Nanobody design against a Syntrophobacteraceae 8-oxo-dGTP diphosphatase

Target, 8-oxo-dGTP diphosphatase: MEDRDRAKQVTAAILLRGREVFIAQRPPGDRLAFRWEFPGGTVEEGETPEACLKREMEEEFGIQVQVLSFFARSLYRYDHGLIDLQAYRVRWTGGRLQPRVHAAVAWVPISRLDRYDLAPADRPFVQKLRCELDTKRK

Starting nanobody, numbered sequentially: QVQLVESGGGLVQAGGSLRLSCAASRSDVRLLLMGWYRQAPGKQRELVADITISGRTHYADSVKGRFTIARDNAKNTAYLQMNSLKPEDTAVYYCNAQLDPEGGEQLWGQGTQVTVSS

Predicted structure:
Amino acid sequence: MEDRDRAKQVTAAILLRGREVFIAQRPPGDRLAFRWEFPGGTVEEGETPEACLKREMEEEFGIQVQVLSFFARSLYRYDHGLIDLQAYRVRWTGGRLQPRVHAAVAWVPISRLDRYDLAPADRPFVQKLRCELDTKRK
Amino acid sequence: QVQLVESGGGLVQAGGSLRLSCAASRSDVRLLLMGWYRQAPGKQRELVADITISGRTHYADSVKGRFTIARDNAKNTAYLQMNSLKPEDTAVYYCNAQLDPEGGEQLWGQGTQVTVSS
């Protein structure tokens, strides 16, 4: 039973621009094709989640980011296994946005994230982002 | 329907300790992740600590070394031992969990007030 509960460590970037958040659409032919996600990737052996996220953002989009703080995590059991999706707040510090693997990218108002077909593991981050916005508006 | 039943809050003097508990209303479900968030008036709700079904933990920097999270999977219960409490820890503490059925439903408790007097 321990293999059932072993989770792959995956990172996600919470990249904000005002009241908008950056999301990307998974490519055709991929598992969960065309689902939207907070982009990141699988943590490699010997790599911290923060280092992984910096690497993935450069590889996938050609941008450099600074990892600011842990935001939240979400565990989800897909048909292909359990993932531990660890989201970090990031700041764009350099590079030019050049999506290299995703089908699309978008800057989406947090209030409208429910209109996007997010991957199941990413969905819990919507409510948590909305909670942060509501507090700041006061 | 699965509900989270919270207990253990209250008023304590600075330097004191409290232990929060959060139990699922059913034992026949699996909770992939259990943890606590807290929210003080006028502030963002923030993660305090969480623990996966396999026992992996995460703690906010502000509570590391003072708080310990644990879980009993047979009882679907999580515990947050809060030591060396500070007035800054004053908040409503919300239990949070993710279910292991299809859909990954999130559950929230109703919140437990913790007040730390100076």

All structures and outcomes here were predicted by a model, and none was measured experimentally.

1. By the model's reckoning, D to F at position 100 gave a far weaker binder than the starting design, which remained the parent. In CDR3, D100 had formed a salt bridge with target R77. A phenyl ring cannot replace that charge pairing, which may be why the variant could not be placed reliably.

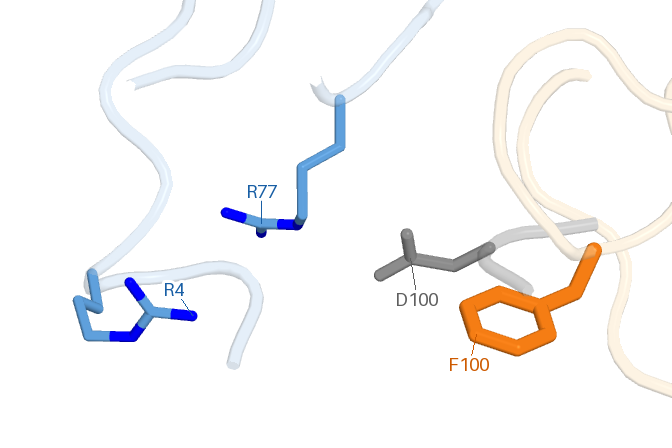
D to F at position 100 near target R4 and R77, with the old side chain gray, the new one orange and target residues blue. Each close-up shows one of several predicted models, with close polar atoms joined by dashes; a bond that most other predictions lack is treated as absent in the text.

2. Put simply, R to Y at position 30 was predicted to make the binder stick far less tightly. In CDR1, R30 had paired with target D5 despite lying near the positive R4 and R77. The variant found no dependable pose, suggesting that the salt bridge mattered more than the repulsion.

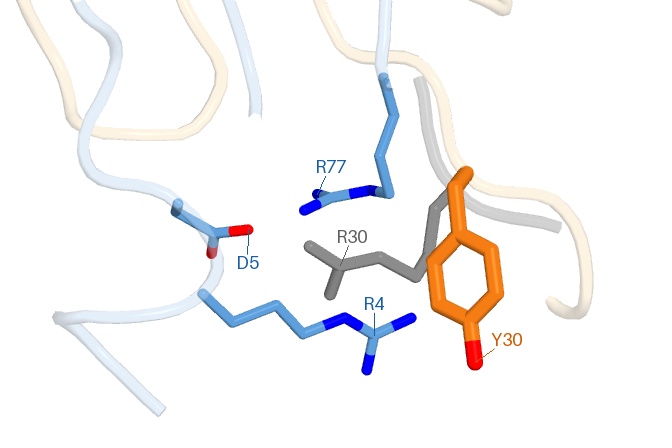
R to Y at position 30, overlaid on the parent's pose, with target R4, D5 and R77.

3. Here G to F at position 104 sharply lowered predicted binding. This CDR3 glycine had only grazed target Y76, and the variant's placement was uncertain, so the contacts did not explain the loss.

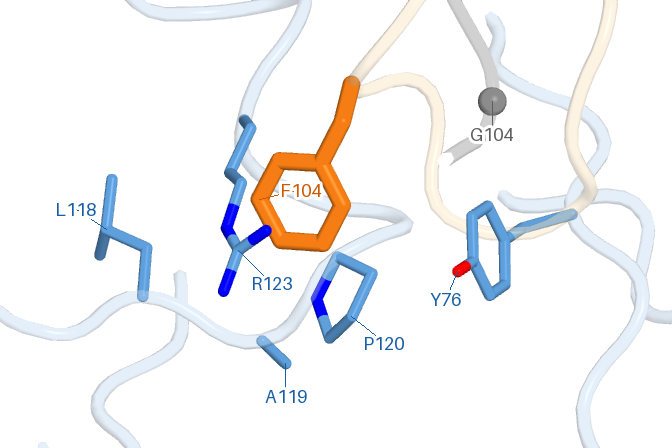
G to F at position 104, overlaid on the parent's pose, with target Y76, P120 and R123.

4. With L to F at position 33, modelled binding improved over the parent. This CDR1 residue kept its packing on target R73 and now reached L75, so the larger ring plausibly covered more of that strand. Elsewhere, binder R56 gained a salt bridge to target D84 and packing on Q9, binder Q98 traded its hydrogen bond to target S74 for packing on L75, and binder D100 stopped packing on target R77. F33 was carried forward.

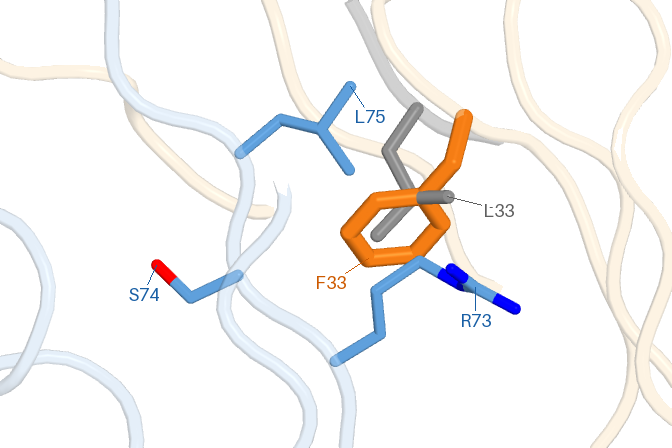
L to F at position 33, with target R73, S74 and L75.

5. Introducing G to Y at position 104 greatly decreased predicted affinity. The glycine had no lasting target contact in this parent, and the variant had no trustworthy pose, leaving the cause unclear.

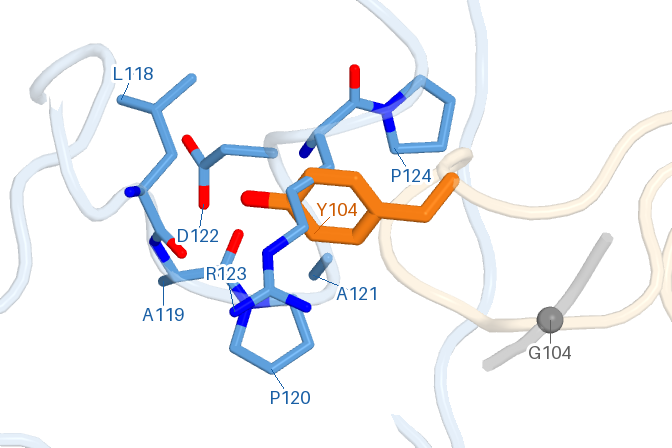
G to Y at position 104, overlaid on the parent's pose, with target L118 through P124.

6. As the model saw it, G to A at position 55 gave about as good a binder as the parent. Neither residue engaged the target steadily from this CDR2 site, and the loss of packing between framework Q44 and target T135 seemed to cost little. The mutation was not kept.

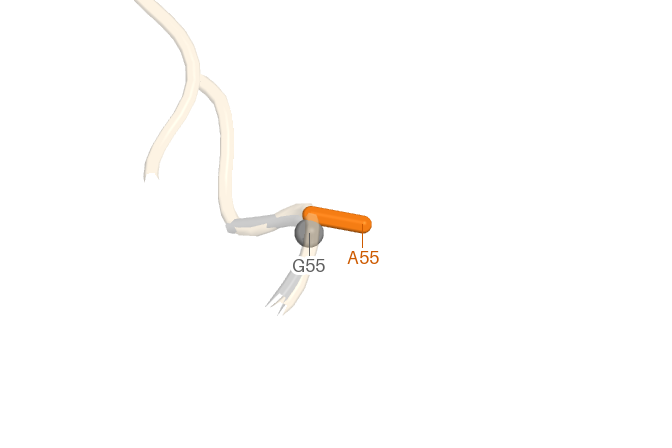
G to A at position 55, with no target residue near enough to draw.

7. In short, D to N at position 50 was expected to loosen the binder's hold greatly. In CDR2, D50 had lain against target R73 and formed a salt bridge with it. Asparagine has nearly the same shape, yet the variant had no convincing pose, pointing to a need for the charge.

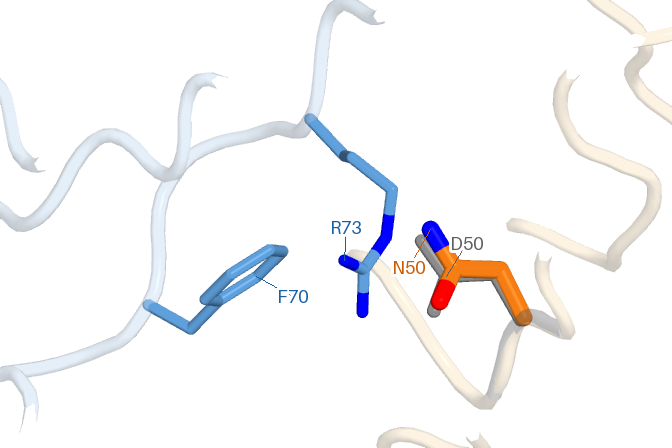
D to N at position 50, overlaid on the parent's pose, with target F70 and R73.

8. Here T to I at position 52, together with G to Y at position 104, raised predicted binding. In CDR2, T52 had touched target R73, while the more hydrophobic I52 also reached L75. Y104 added ring packing on target Y76. Binder L32 lost contact with target L82, as did binder Q44 with target E132 and T135. Since Y104 alone had fared badly in round 5, it apparently depended on I52, which was never tried alone. Both mutations entered the parent.

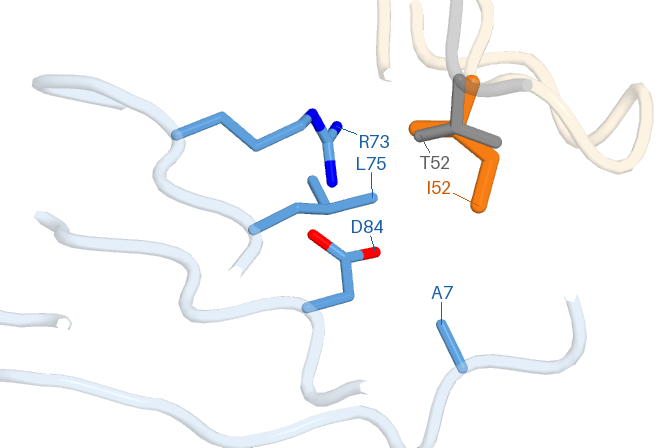
T to I at position 52, with target A7, R73, L75 and D84.

9. With H to E at position 58, modelled binding deteriorated severely. H58 in CDR2 had rested on target F70, whereas glutamate held no steady contact and the binder shifted. A carboxylate was probably a poor substitute for a ring on that aromatic surface.

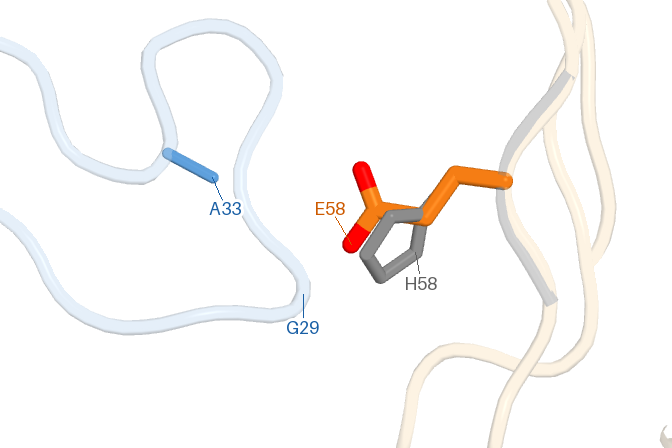
H to E at position 58, with the parent overlaid on the new pose near target G29 and A33.

10. Introducing D to G at position 50 greatly decreased computed affinity. Glycine removed the side chain that had packed and paired with target R73, and no reliable pose emerged. As in round 7, the acid appeared to be needed.

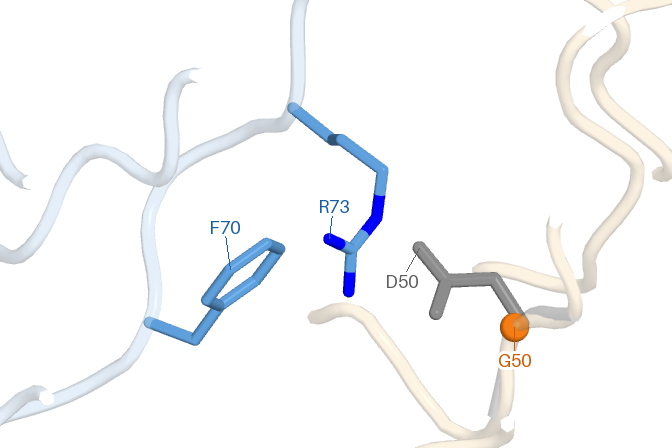
D to G at position 50, overlaid on the parent's pose, with target F70 and R73.

11. By the model's estimate, Q to I at position 98 made a far weaker binder than the parent. Q98 in CDR3 had packed on target L75 and hydrogen-bonded to its backbone. An isoleucine side chain cannot make that bond, a likely reason the variant's placement became uncertain.

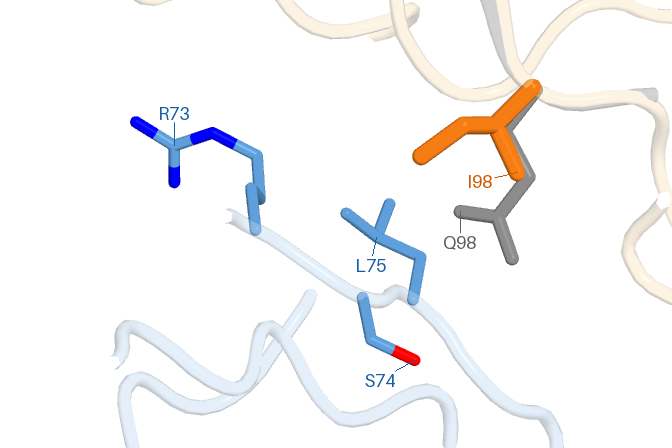
Q to I at position 98, overlaid on the parent's pose, with target R73, S74 and L75.

12. Put simply, L to E at position 32 made the binder stick far less tightly in the model. L32 in CDR1 had leaned on target L75, and the variant could not be positioned with confidence. That nonpolar patch presumably offered a charged group little in return for shedding its water.

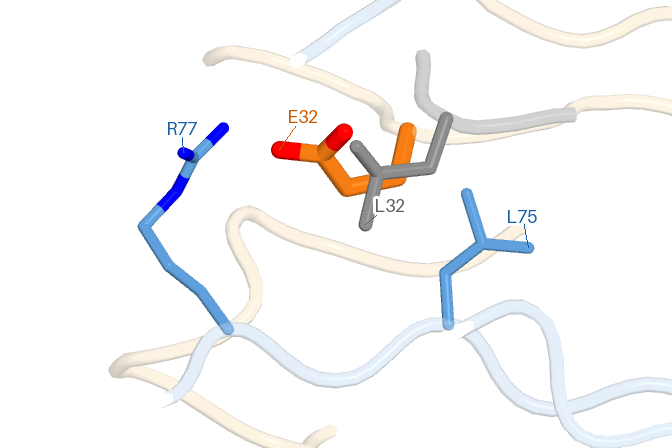
L to E at position 32, with target L75 and R77.

13. In this round, Y to H at position 104 sharply lowered predicted binding. Histidine still packed on target Y76, as tyrosine had, but the binder moved. The smaller, more polar ring may have been unable to support the same arrangement.

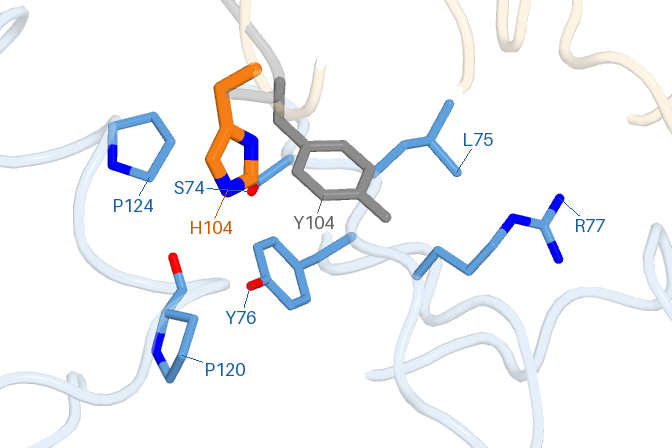
Y to H at position 104, with target S74 through R77, P120 and P124.

14. With Y to I at position 104, computed binding fell far below the parent's. The packing on target Y76 disappeared, and isoleucine found no lasting partner. Hydrophobicity alone seemed insufficient without tyrosine's reach and shape.

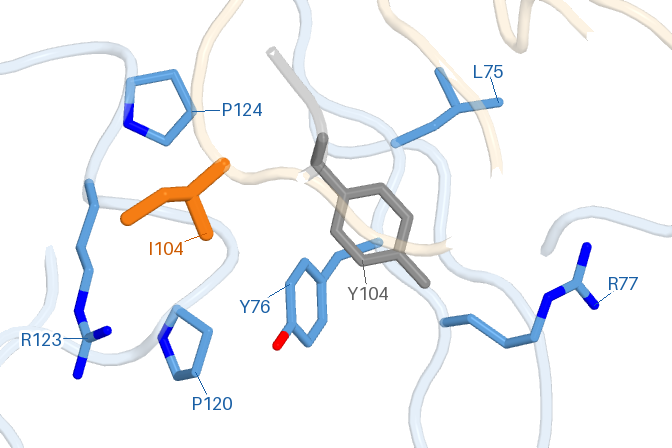
Y to I at position 104, with target L75, Y76, R77 and P120.

15. Introducing D to Q at position 100 greatly decreased expected affinity. The salt bridge to target R77 was lost, glutamine made no stable contact, and the pose changed. Taken with round 1, this suggested that the site needed a negative charge, for which polarity was no substitute.

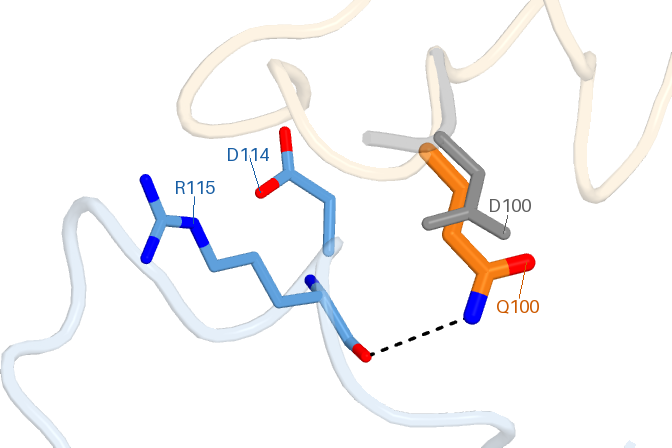
D to Q at position 100, with the parent overlaid on the new pose near target D114 and R115.

16. By the model's reckoning, L to F at position 32 produced a much weaker binder than the parent. Leucine had fitted against target L75, while the variant lacked a credible pose despite remaining hydrophobic. With round 12, this implied that size and shape mattered here as well as nonpolar character.

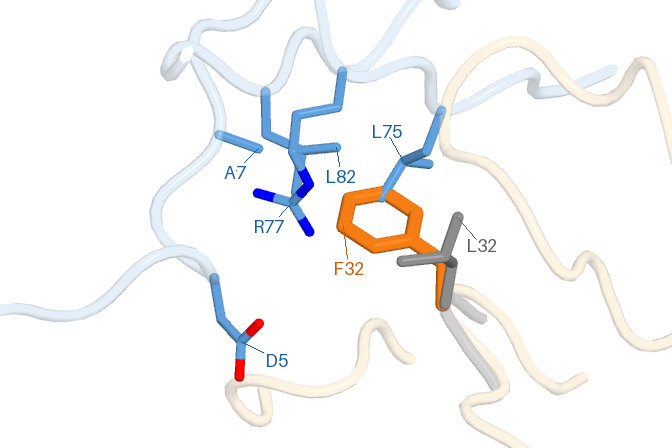
L to F at position 32, overlaid on the parent's pose, with target L75, R77 and L82.

17. In plain terms, P to S at position 101 was predicted to make the binder stick more tightly. Neither residue touched the target steadily, so the contacts did not explain the gain. Removing proline may have relaxed the CDR3 backbone beside D100. S101 was carried forward.

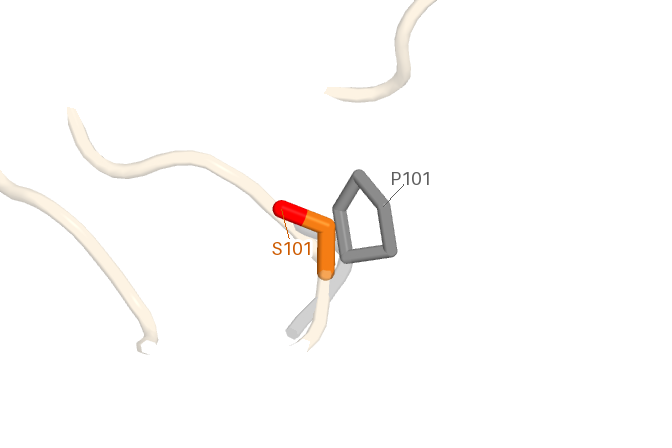
P to S at position 101, with no target residue near enough to draw.

18. Here R to N at position 56, together with D to M at position 100, sharply lowered modelled binding. R56 in CDR2 had packed on target Q9 and paired with D84, but N56 held no steady contact. M100 lay against target R77 without the former salt bridge. The binder shifted, and its H58 left target F70. The lost charge pairs were a plausible cause, though the effects of the two mutations could not be separated.

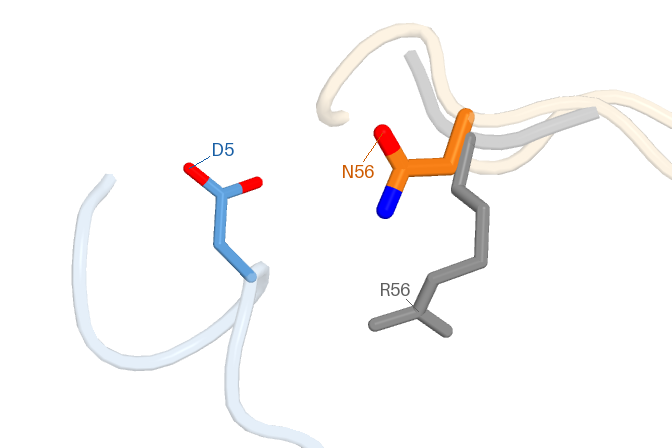
R to N at position 56, with the parent overlaid on the new pose near target D5.

The best design came from round 17 and carried L to F at position 33, T to I at position 52, P to S at position 101 and G to Y at position 104. It was predicted to bind far better than the start, with a confidently modelled interface.

Final sequence: QVQLVESGGGLVQAGGSLRLSCAASRSDVRLLFMGWYRQAPGKQRELVADIIISGRTHYADSVKGRFTIARDNAKNTAYLQMNSLKPEDTAVYYCNAQLDSEGYEQLWGQGTQVTVSS

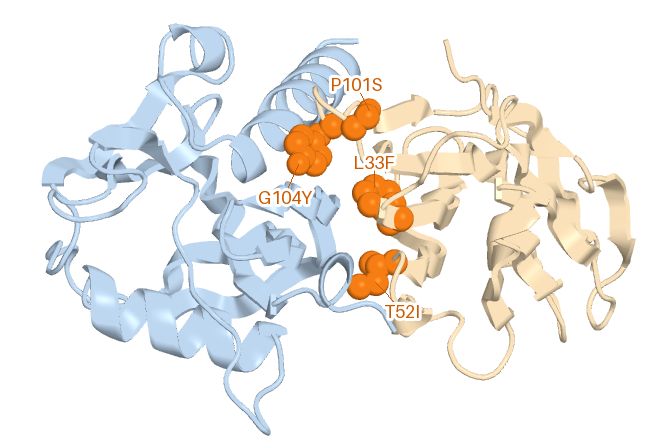
The final complex, with the target pale blue, the binder pale orange and side chains that differ from the start as orange spheres.

The predictions favored a binder that covered the target strand from F70 to R77 with fitted packing and complementary charges. On the binder, that meant aspartates at positions 50 and 100 for target R73 and R77, and arginine at 30 for target D5. Arginine at 56 paired with target D84, though it was never changed alone.

Around target R73 and L75, the model preferred leucine at binder position 32, phenylalanine at 33 and isoleucine at 52, with glutamine at 98 bonding to the target backbone. Histidine at 58 suited target F70. Tyrosine at 104, which in the final design packed on target Y76 and hydrogen-bonded to the R77 backbone, was favored only alongside I52. Serine was preferred to proline at 101 without any steady contact. The predictions argued against neutralizing the salt bridges, putting acids against target F70 or L75, making position 98 nonpolar, placing a bulky ring at 32, or exchanging Y104 for histidine or isoleucine.